# A Nanobody Against a Zf-HC2 Domain-Containing Protein: Side Chains at a Helical Surface

The target was a Zf-HC2 domain-containing protein from Xanthomonadaceae, and the binder was a nanobody, a single antibody domain of 112 residues. Structures and binding outcomes alike were computed, not measured in an experiment. Each mutant was made from the best design so far, called the reference, and replaced it only if predicted to bind better. Residue numbers simply count along each chain as shown.

Target sequence: MDAHLQARRAFRERTCAVARAPHDGAAHLARVQAAMHLGDMEPVQGALADLFVALPRTETALRQAALHLATPRLHTYVAEAFARHANGTLPAITPLATRWSVFAQPSANVPARVRRASPDHSRRLARQVVEALLEGDPLQASRIEHDFLDHCVSCQDKLAFMLASRDLRRHEIAVGDRWEQVAAWLEQHAADGVRTNASTLRQPSP

Starting nanobody: EVQLVESGGGLVQAGGSLRLSCVASGITSGLKYAAWYRQPPGNERDWVATIVEEHTFYADSVKGRFTVSRDNAKNTLYLQMNSLEPEDTATYYCWDLDRNIWGQGTLVTVSS

Structure prediction before any mutation:
């Protein structure tokens, strides 16, 4: 009965399929098509970014087919940006990524002095990453974890990091070495009254 | 209930031609978003071609030799395969992207 509910279920199912088979062109095309039925540009843009990042460079024609499929839902400048990368040159960190992306990541470089994180925002982000690691699909949880840690570094959000680390410890969830690297980085840099430019700092590797 | 049935496969000599058909039943809107994939023996599926409404896209390995077409009145997708090579030997599958439904496949064997 509800076409929107069907579209959301299909998109979630296709997202799981690309997580299991990251280089499967059919799975990616099915996901982009499912996103077309959600009524929002961001899932389409995010799914297309994943397709561009994940497929082998030799799949230029498949990227072009997927872009053509997605174009009615995209702003012109977004479609043009994808077109410039049809030869497989889209980097995994890209402004074309959205929160719906699994493999692509949005740019995390926001100058610290331009941004003010609120405590409510920090608590929300901390809750989101903890919930994802507790109950989420493993690949979706990994992406949310990467986005969260990038946020903590880029915005020097020590509050979000401390809240998430505390809650993960309470639930006895093991975290990877990247959490220790971010903790050390925040300890060194978040204490000064003049924020450093996060884009010039070394970030932990995936 | 939507079903896709491929036909037209068989044994053909290198340099020959075959025309594959994919008949869809249980739909009223036609195959606007469809594709052909193939699975060579013992290998993963390879993309062959995609049709998006009026536009067609082809894998480099088949471009210029294969042509996708569609007959909306018959709910049928076609794959015309010319200048066949032994490397084209595979089971060919029709795929409805919008409904994410695959046909059963039709075997094409190209002998040298």
């Amino acid at each position: 009965m509800d076409a929107h509910l069907q579209a959301r279920r299909a998109f979630r199912e296709r997202t799981c399929a690309v997580a299991r088979a990251p280089h499967d062109g059919a799975a990616h095309l099915a996901r982009v098509q499912a996103a077309m039925h959600l009524g929002d540009m961001e899932p389409v843009q995010g799914a297309l970014a994943d397709l561009f990042v994940a497929l082998p460079r030799t799949e230029t024609a498949l990227r072009q087919a997927a872009l053509h499929l997605a174009t009615p839902r995209l702003h012109t400048y977004v479609a043009e940006a994808f077109a410039r990368h049809a030869n497989g040159t889209l980097p995994a960190i890209t402004p074309l990524a959205t929160r719906w992306s699994v493999f692509a990541q949005p740019s995390a470089n926001v100058p610290a002095r331009v941004r003010r994180a609120s405590p409510d925002h920090s608590r929300r982000l901390a809750r989101q990453v903890v919930e994802a690691l507790l109950e989420g699909d493993p690949l979706q949880a990994s992406r949310i974890e990467h986005d969260f840690l990038d946020h903590c570094v880029s915005c020097q959000d020590k509050l979000a990091f401390m809240l998430a680390s505390r809650d993960l410890r309470r639930h006895e969830i093991a975290v990877g070495d990247r959490w220790e690297q971010v903790a050390a980085w925040l300890e060194q840099h978040a204490a000064d009254g003049v924020r450093t430019n996060a884009s010039t700092l070394r970030q932990p590797s995936p | 209930e939507v079903q896709l049935v491929e036909s037209g496969g068989g044994l053909v000599q290198a340099g020959g031609s075959l025309r594959l058909s994919c008949v869809a039943s249980g739909i009223t809107s036609g195959l606007k978003y469809a594709a052909w994939y193939r699975q060579p023996p013992g290998n993963e599926r390879d993309w062959v071609a995609t049709i998006v409404e009026e536009h067609t896209f082809y894998a480099d390995s088949v471009k210029g030799r294969f042509t996708v077409s569609r007959d909306n009145a018959k709910n049928t997708l076609y794959l015309q395969m010319n200048s066949l090579e032994p490397e084209d030997t595979a089971t060919y599958y029709c795929w409805d992207l919008d409904r994410n439904i695959w046909g059963q496949g039709t075997l094409v064997t190209v002998s040298s």

The nanobody sat on a mainly helical surface of the target. From its framework, R45 formed a salt bridge with target D24, W47 covered target A61 and L62, and W102 lay against target A26. Framework Y37 also met A26 and hydrogen-bonded to its backbone. In CDR1, Y33 rested on target L69. In CDR2, V52 contacted target H68 and L69, H55 packed against and hydrogen-bonded to H68, and F57 covered Q64, A65 and H68. In CDR3, W95 filled a nonpolar patch of A26, L29 and A30, D98 hydrogen-bonded to target Q33 and H37, and N100 lay against target R14.

1. The first mutant carried T50->V and F57->S in CDR2 and L97->V in CDR3. Against the reference, it was predicted to bind far more weakly. F57 had covered target Q64, A65 and H68, while T50 and L97 had only grazed the target around L29. The mutant's pose was too uncertain to show any new contacts. Serine is small and polar, so lost aromatic surface at 57 probably contributed, though the three swaps were not separated. The reference stayed unchanged.

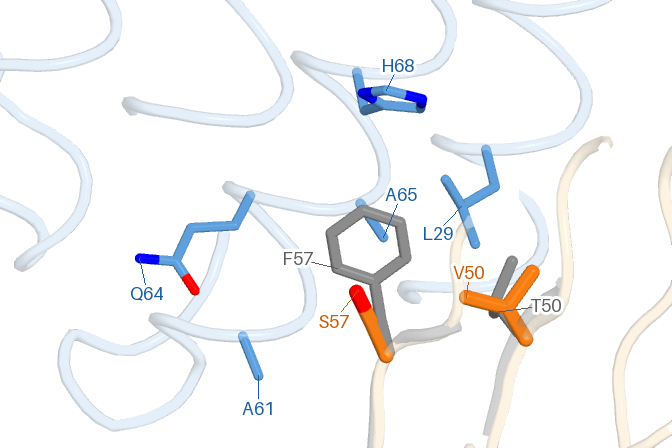
Close-up of F57->S and T50->V laid onto the earlier pose, with the old side chains gray, the new ones orange, and target residues L29, A61, Q64, A65 and H68 blue. The close-ups each come from a single predicted structure, whose polar contacts are dashed; the text counts only contacts that most of the models share.

2. Next came K32->R in CDR1 and L97->I in CDR3. Given these swaps, the mutant was expected to surpass the reference in binding the target. Residue 32 had no steady target contact before or after. At 97, leucine had only skimmed target L29 and Q33, whereas isoleucine settled against Q33. Y33 lost its contact with target L69, so the gain had a cost. The firmer contact at 97 may explain the result, but the swaps were tested together. Both were carried into the new reference.

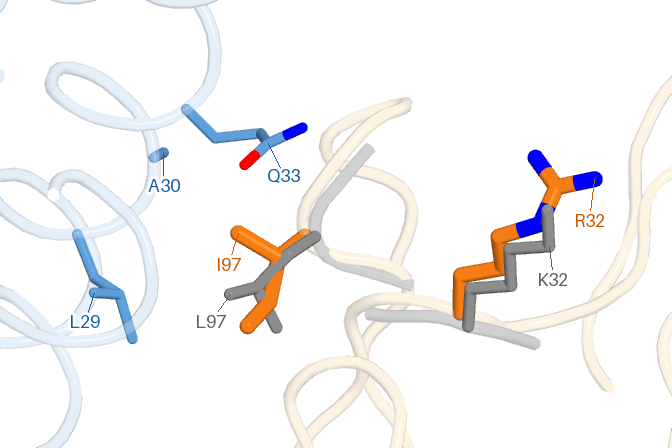
Close-up of L97->I and K32->R, with target residues L29, A30 and Q33.

3. The third mutant combined V52->F and F57->I in CDR2 with I97->T in CDR3. On this prediction, the swaps would make binding far weaker. In the reference, V52 met target H68 and L69, F57 covered Q64, A65 and H68, and I97 touched Q33. No reliable placement emerged for the replacements. Isoleucine is nonpolar but lacks an aromatic ring, which may matter at 57; the separate effects remained unknown. The reference was kept.

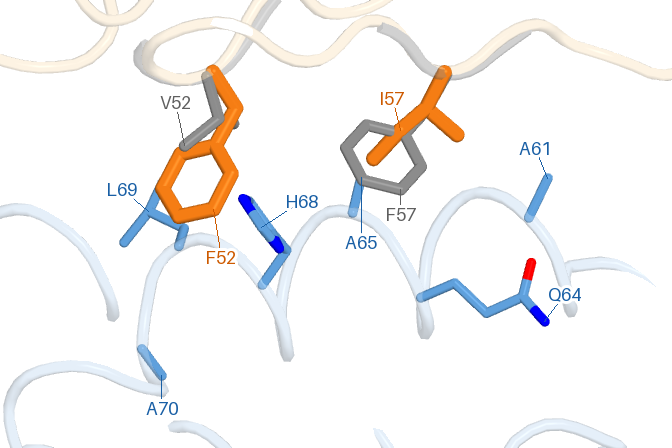
Close-up of F57->I and V52->F laid onto the earlier pose, with target residues A61, Q64, A65, H68, L69 and A70.

4. H55->N in CDR2 and N100->E in CDR3 followed. Versus the reference, this mutant was predicted to bind far more weakly. H55 had packed against and hydrogen-bonded to target H68, and N100 had lain against target R14. The model gave no trustworthy pose for the new side chains. An acidic residue near R14 might have been expected to help, so charge alone did not explain the result. Neither swap was carried forward.

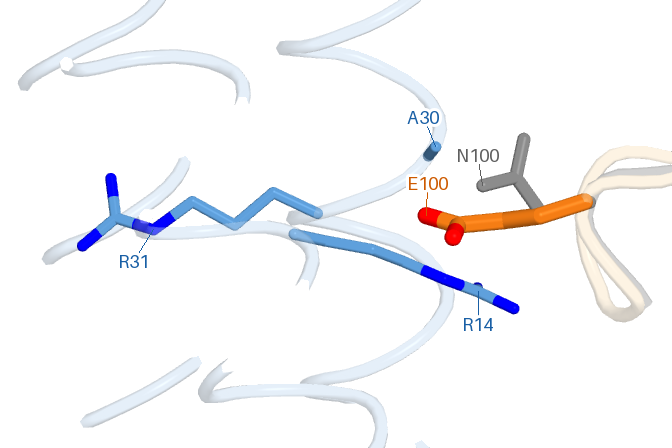
Close-up of N100->E laid onto the earlier pose, with target residues R14, A30 and R31.

5. The fifth mutant held V52->I and F57->Y in CDR2 and I97->F in CDR3. Given this trio, it was expected to fall far short of the reference in binding the target. V52 had touched target H68 and L69, F57 had covered Q64, A65 and H68, and I97 had met Q33. The new arrangement could not be placed with confidence. Tyrosine keeps the ring but adds a polar hydroxyl, and phenylalanine is bulkier than isoleucine; either change could have hurt. The reference stood.

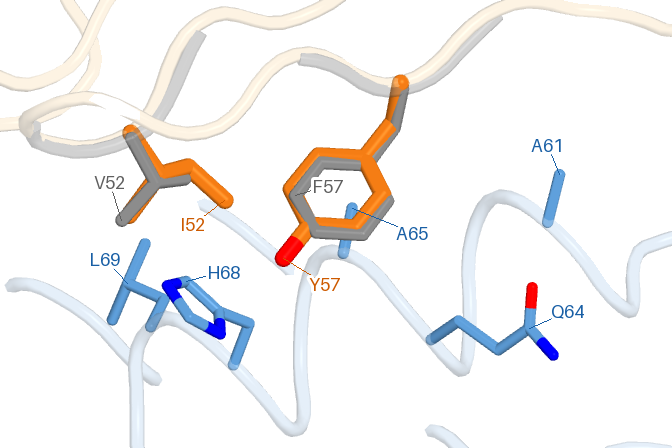
Close-up of F57->Y and V52->I laid onto the earlier pose, with target residues A61, Q64, A65, H68 and L69.

6. Y33->H in CDR1 was paired with Y58->H in CDR2. On this prediction, the two swaps would make binding about the same. Y33 had only brushed target Q33, while H33 settled against target L69. Residue 58 made the same faint contact with target A61 as before. Elsewhere, H55 lost its hydrogen bond to target H68, and D98 lost its hydrogen bond to H37 and its packing against Q33. The contact gained and those lost may have roughly offset one another. The swaps were not adopted.

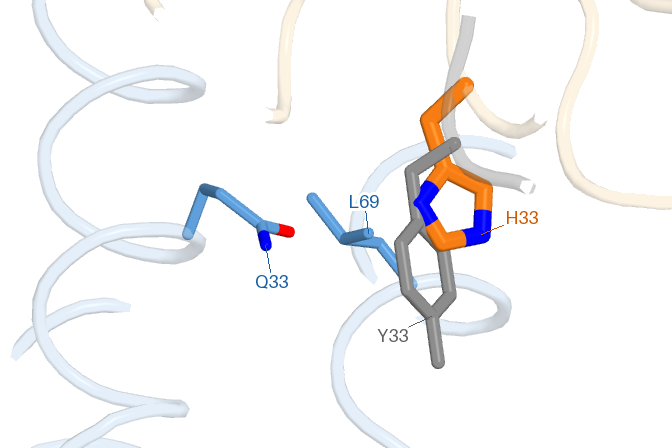
Close-up of Y33->H, with target residues Q33 and L69.

7. F57->L in CDR2 was joined by N100->I in CDR3. Compared with the reference, the mutant was predicted to bind far more weakly. F57 had covered target Q64, A65 and H68, and N100 had rested on target R14. Contacts after the swaps could not be read from so uncertain a model. Leucine is nonpolar but not aromatic, and isoleucine gives up asparagine's polarity beside a charged arginine; both are possible reasons. The reference did not change.

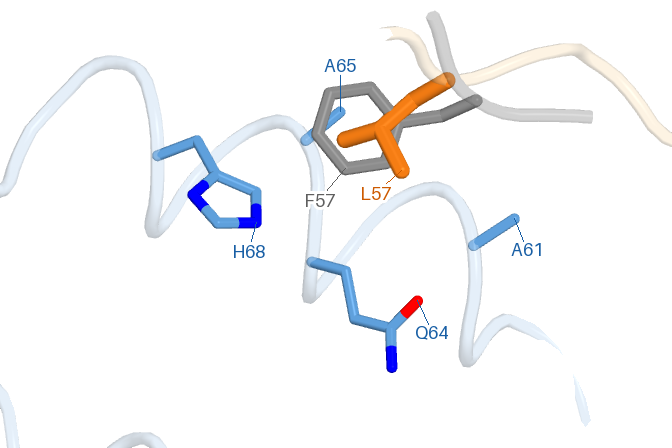
Close-up of F57->L, with target residues A61, Q64, A65 and H68.

8. This mutant brought together Y33->F in CDR1, F57->Y in CDR2 and N100->Q in CDR3. Given the three swaps, it was expected to fall far short of the reference in binding the target. Y33 had made only slight contact with target Q33, F57 had covered Q64, A65 and H68, and N100 had lain against R14. No dependable pose was found. Glutamine preserves asparagine's amide but is longer, so polarity alone may not suffice at 100. The reference remained in place.

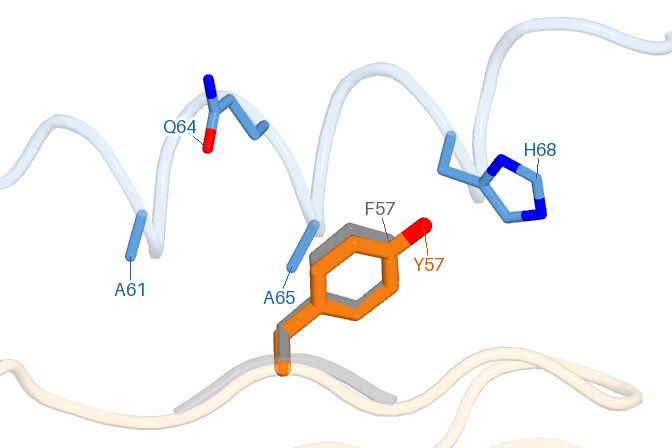
Close-up of F57->Y laid onto the earlier pose, with target residues A61, Q64, A65 and H68.

9. Y33->W in CDR1 and R99->K in CDR3 were tried together. On this prediction, they would make binding far weaker. Y33 had lightly touched target Q33, and R99 had done the same with target R14. Neither new side chain could be located confidently. R99->K kept the positive charge, so the bulk of tryptophan at 33 is the likelier problem, though this was not isolated. Both swaps were dropped.

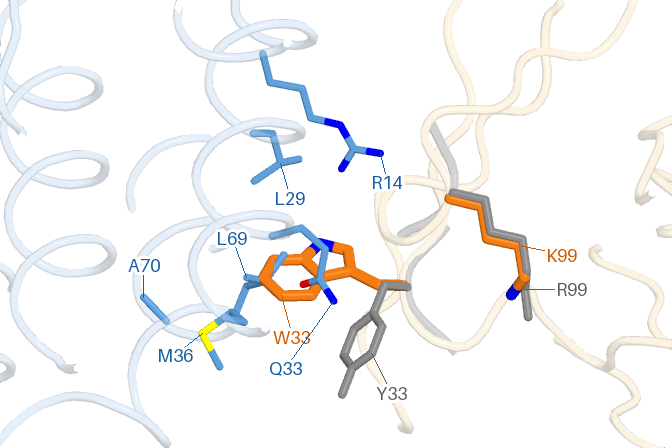
Close-up of Y33->W and R99->K laid onto the earlier pose, with target residues R14, L29, Q33, M36, L69 and A70.

10. Y33->F in CDR1 accompanied I97->V and D98->P in CDR3. Set against the reference, the mutant was predicted to bind far more weakly. Y33 had barely met target Q33, I97 had packed on it, and D98 had hydrogen-bonded to target Q33 and H37. The model left the altered loop unresolved. Proline cannot replace aspartate's charged, hydrogen-bonding side chain, a plausible reason for the loss. The reference was retained.

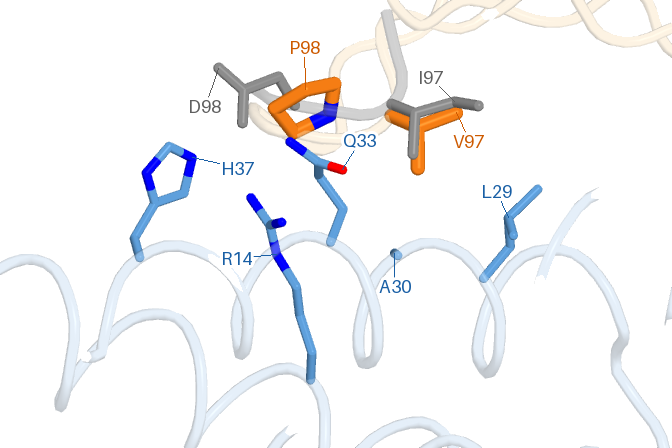
Close-up of I97->V and D98->P laid onto the earlier pose, with target residues R14, L29, A30, Q33 and H37.

11. V52->I and H55->K both fell in CDR2. Given this pair, the mutant was expected to surpass the reference in binding the target. V52 had touched target H68 and L69; I52 kept both and added A65. K55 stayed against target H68 but lost the hydrogen bond H55 had made there. Y33 also regained contact with target L69. Isoleucine's extra nonpolar surface probably helped, although the share due to lysine was unclear. Both swaps entered the new reference.

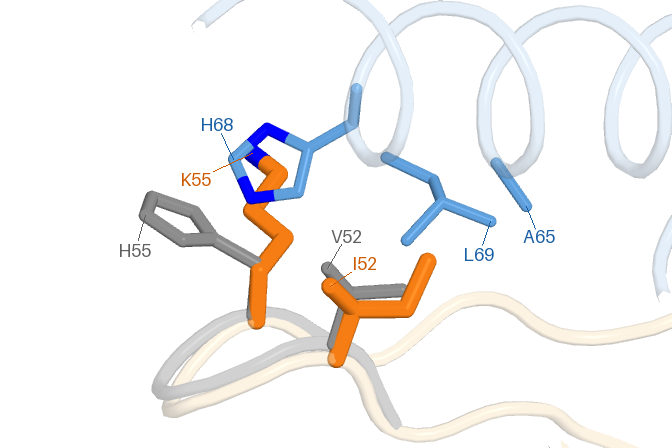
Close-up of V52->I and H55->K, with target residues A65, H68 and L69.

12. Y58->T in CDR2 was combined with I97->E and D98->E in CDR3. On this prediction, the swaps would make binding far weaker. Y58 had only skimmed target A61. I97 now packed on target L29 as well as Q33, and D98 hydrogen-bonded to Q33 and H37. The mutant's contacts could not be established. A charged glutamate suits nonpolar L29 poorly, which may have counted against position 97. The reference was unaltered.

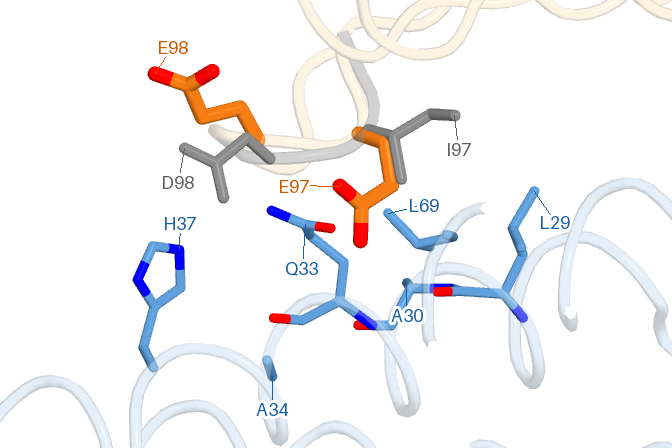
Close-up of I97->E and D98->E laid onto the earlier pose, with target residues L29, A30, Q33, A34, H37 and L69.

13. K55->H in CDR2, a return to the starting residue, came with I97->F and N100->H in CDR3. Beside the reference, this mutant was predicted to bind far more weakly. K55 had lain against target H68, I97 against L29 and Q33, and N100 against R14. Their replacements had no reliable pose. Since earlier references had carried H55, the CDR3 swaps were the likelier cause, perhaps through their added ring bulk. None was kept.

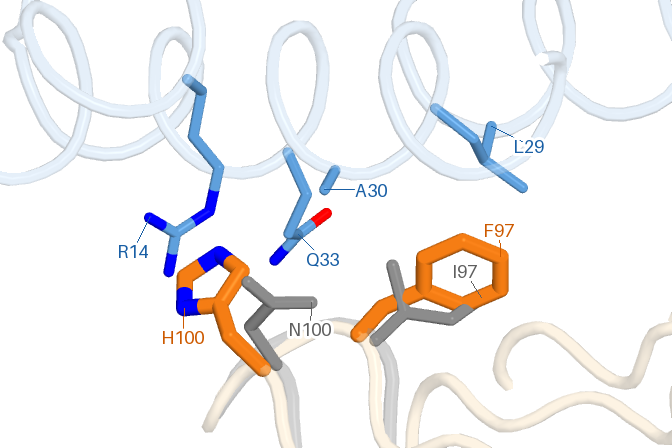
Close-up of I97->F and N100->H laid onto the earlier pose, with target residues R14, L29, A30 and Q33.

14. Y33->V in CDR1, E53->D in CDR2 and R99->T in CDR3 made up the next mutant. Given these swaps, it was expected to surpass the reference in binding the target. V33 kept the contacts of Y33 with target Q33 and L69. Residue 53 had no steady contact before or after, and T99 grazed target R14 much as R99 had. I52 lost its contact with A65. The contacts did not explain the gain, although removing a positive charge near R14 may have helped. All three swaps were carried forward.

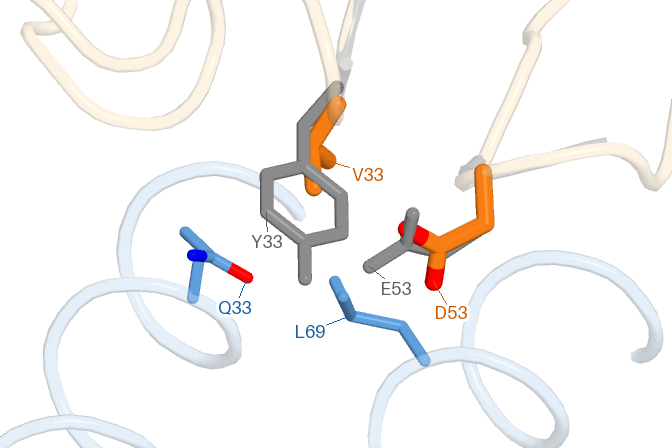
Close-up of Y33->V and E53->D, with target residues Q33 and L69.

15. T50->W in CDR2 was tested with D98->M in CDR3. Relative to the reference, the mutant was predicted to bind far more weakly. T50 had brushed target L29 and A65. D98 had hydrogen-bonded to target Q33 and H37, while its backbone hydrogen-bonded to R14. No convincing pose appeared. Methionine lacks aspartate's charge and hydrogen-bonding ability, while tryptophan is much larger than threonine; both may have hurt. The reference persisted.

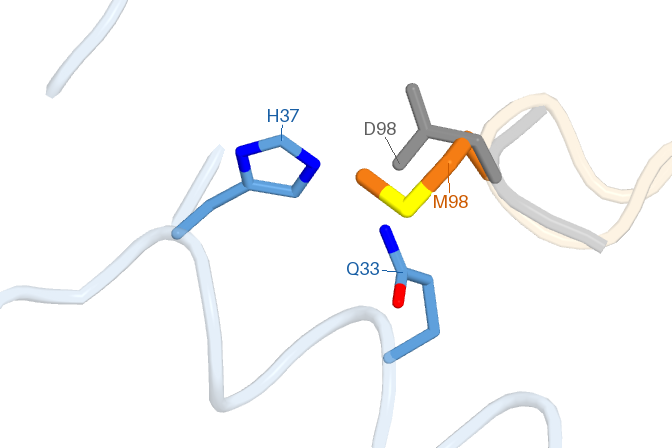
Close-up of D98->M laid onto the earlier pose, with target residues Q33 and H37.

16. F57->Y in CDR2 appeared with I97->R in CDR3. Given the pair, the mutant was expected to fall far short of the reference in binding the target. F57 had covered target Q64, A65 and H68, and I97 had packed on L29 and Q33. The modelled complex was too uncertain to interpret. Placing arginine's charge beside nonpolar L29 was a likely handicap, but tyrosine's part could not be separated. The reference was not replaced.

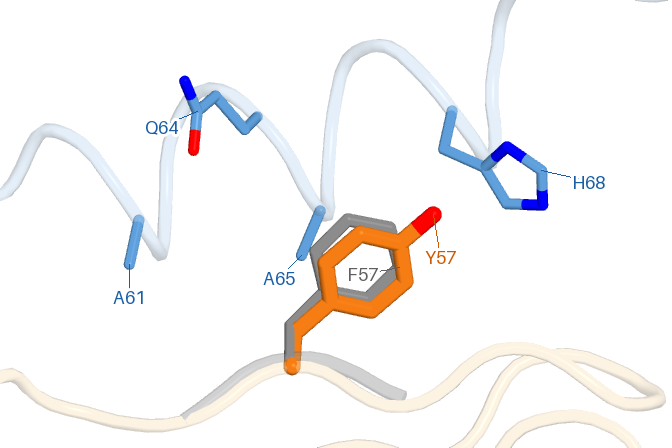
Close-up of F57->Y laid onto the earlier pose, with target residues A61, Q64, A65 and H68.

17. I97->Y and D98->N altered neighboring CDR3 positions. On this prediction, they would make binding far weaker. I97 had met target L29 and Q33, and D98 had hydrogen-bonded to Q33 and H37. The new side chains could not be placed securely. Asparagine is close to aspartate in size but uncharged, so the lost charge may have mattered, as may tyrosine's bulk. The reference was left as it was.

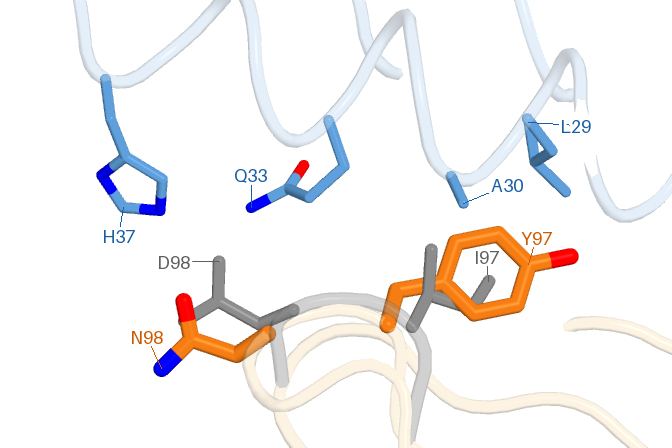
Close-up of I97->Y and D98->N laid onto the earlier pose, with target residues L29, A30, Q33 and H37.

18. W95->M and D98->Y also changed CDR3. Measured against the reference, this mutant was predicted to bind far more weakly. W95 had covered target A26, L29 and A30, but M95 kept only A26. Y98 packed on target Q33 and H37 without the hydrogen bonds of D98. The backbone of T99 gained a hydrogen bond to R14, and N100 reached A30, but V33 lost both Q33 and L69. The smaller nonpolar contact at 95 probably contributed. Neither swap was adopted.

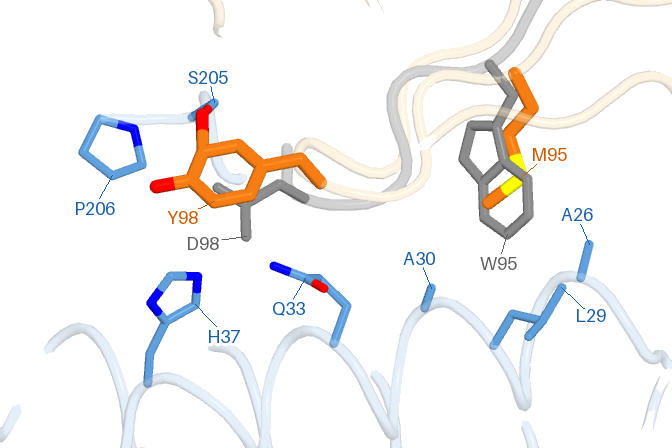
Close-up of D98->Y and W95->M, with target residues A26, L29, A30, Q33, H37, S205 and P206.

The best design was therefore the mutant from paragraph 14, which carried K32->R, Y33->V, V52->I, E53->D, H55->K, L97->I and R99->T relative to the start. It was predicted to bind far better than the starting nanobody, with a confidently modelled interface.

Final nanobody: EVQLVESGGGLVQAGGSLRLSCVASGITSGLRVAAWYRQPPGNERDWVATIIDEKTFYADSVKGRFTVSRDNAKNTLYLQMNSLEPEDTATYYCWDIDTNIWGQGTLVTVSS

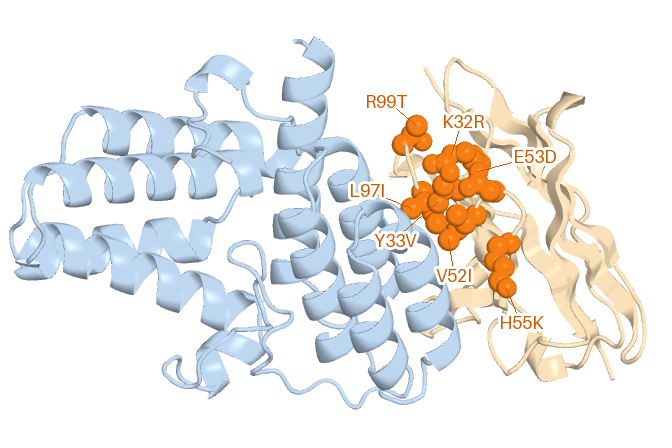
The whole final complex, with the target pale blue, the binder pale orange, and side chains that differ from the start shown as orange spheres.

What this target wants, on these predictions, is a nonpolar core edged by a few polar contacts. In CDR3, W95 served the patch of target A26, L29 and A30, and its one replacement, methionine, fared badly. Position 97 favored isoleucine against L29 and Q33; the valine, threonine, aromatic and charged versions all belonged to losing mutants. Position 98 favored aspartate facing Q33 and H37, with even glutamate and asparagine in losing combinations. N100 was likewise best left beside R14.

In CDR2, the predictions favored phenylalanine at 57 against Q64, A65 and H68, and no substitute, tyrosine included, appeared in a winning mutant. Isoleucine suited 52 in the right company, and lysine was accepted at 55. In CDR1, position 33 was more forgiving: valine was carried forward and histidine was neutral, while phenylalanine and tryptophan appeared only in losing mutants. The framework contacts of Y37, R45, W47 and W102 were never tested, so keeping them is the cautious choice.

The changes to avoid are polar or non-aromatic residues at 57, charge or aromatic bulk at 97, and loss of the aspartate at 98. These lessons remain provisional, because every mutant combined at least two swaps and none isolated a single position.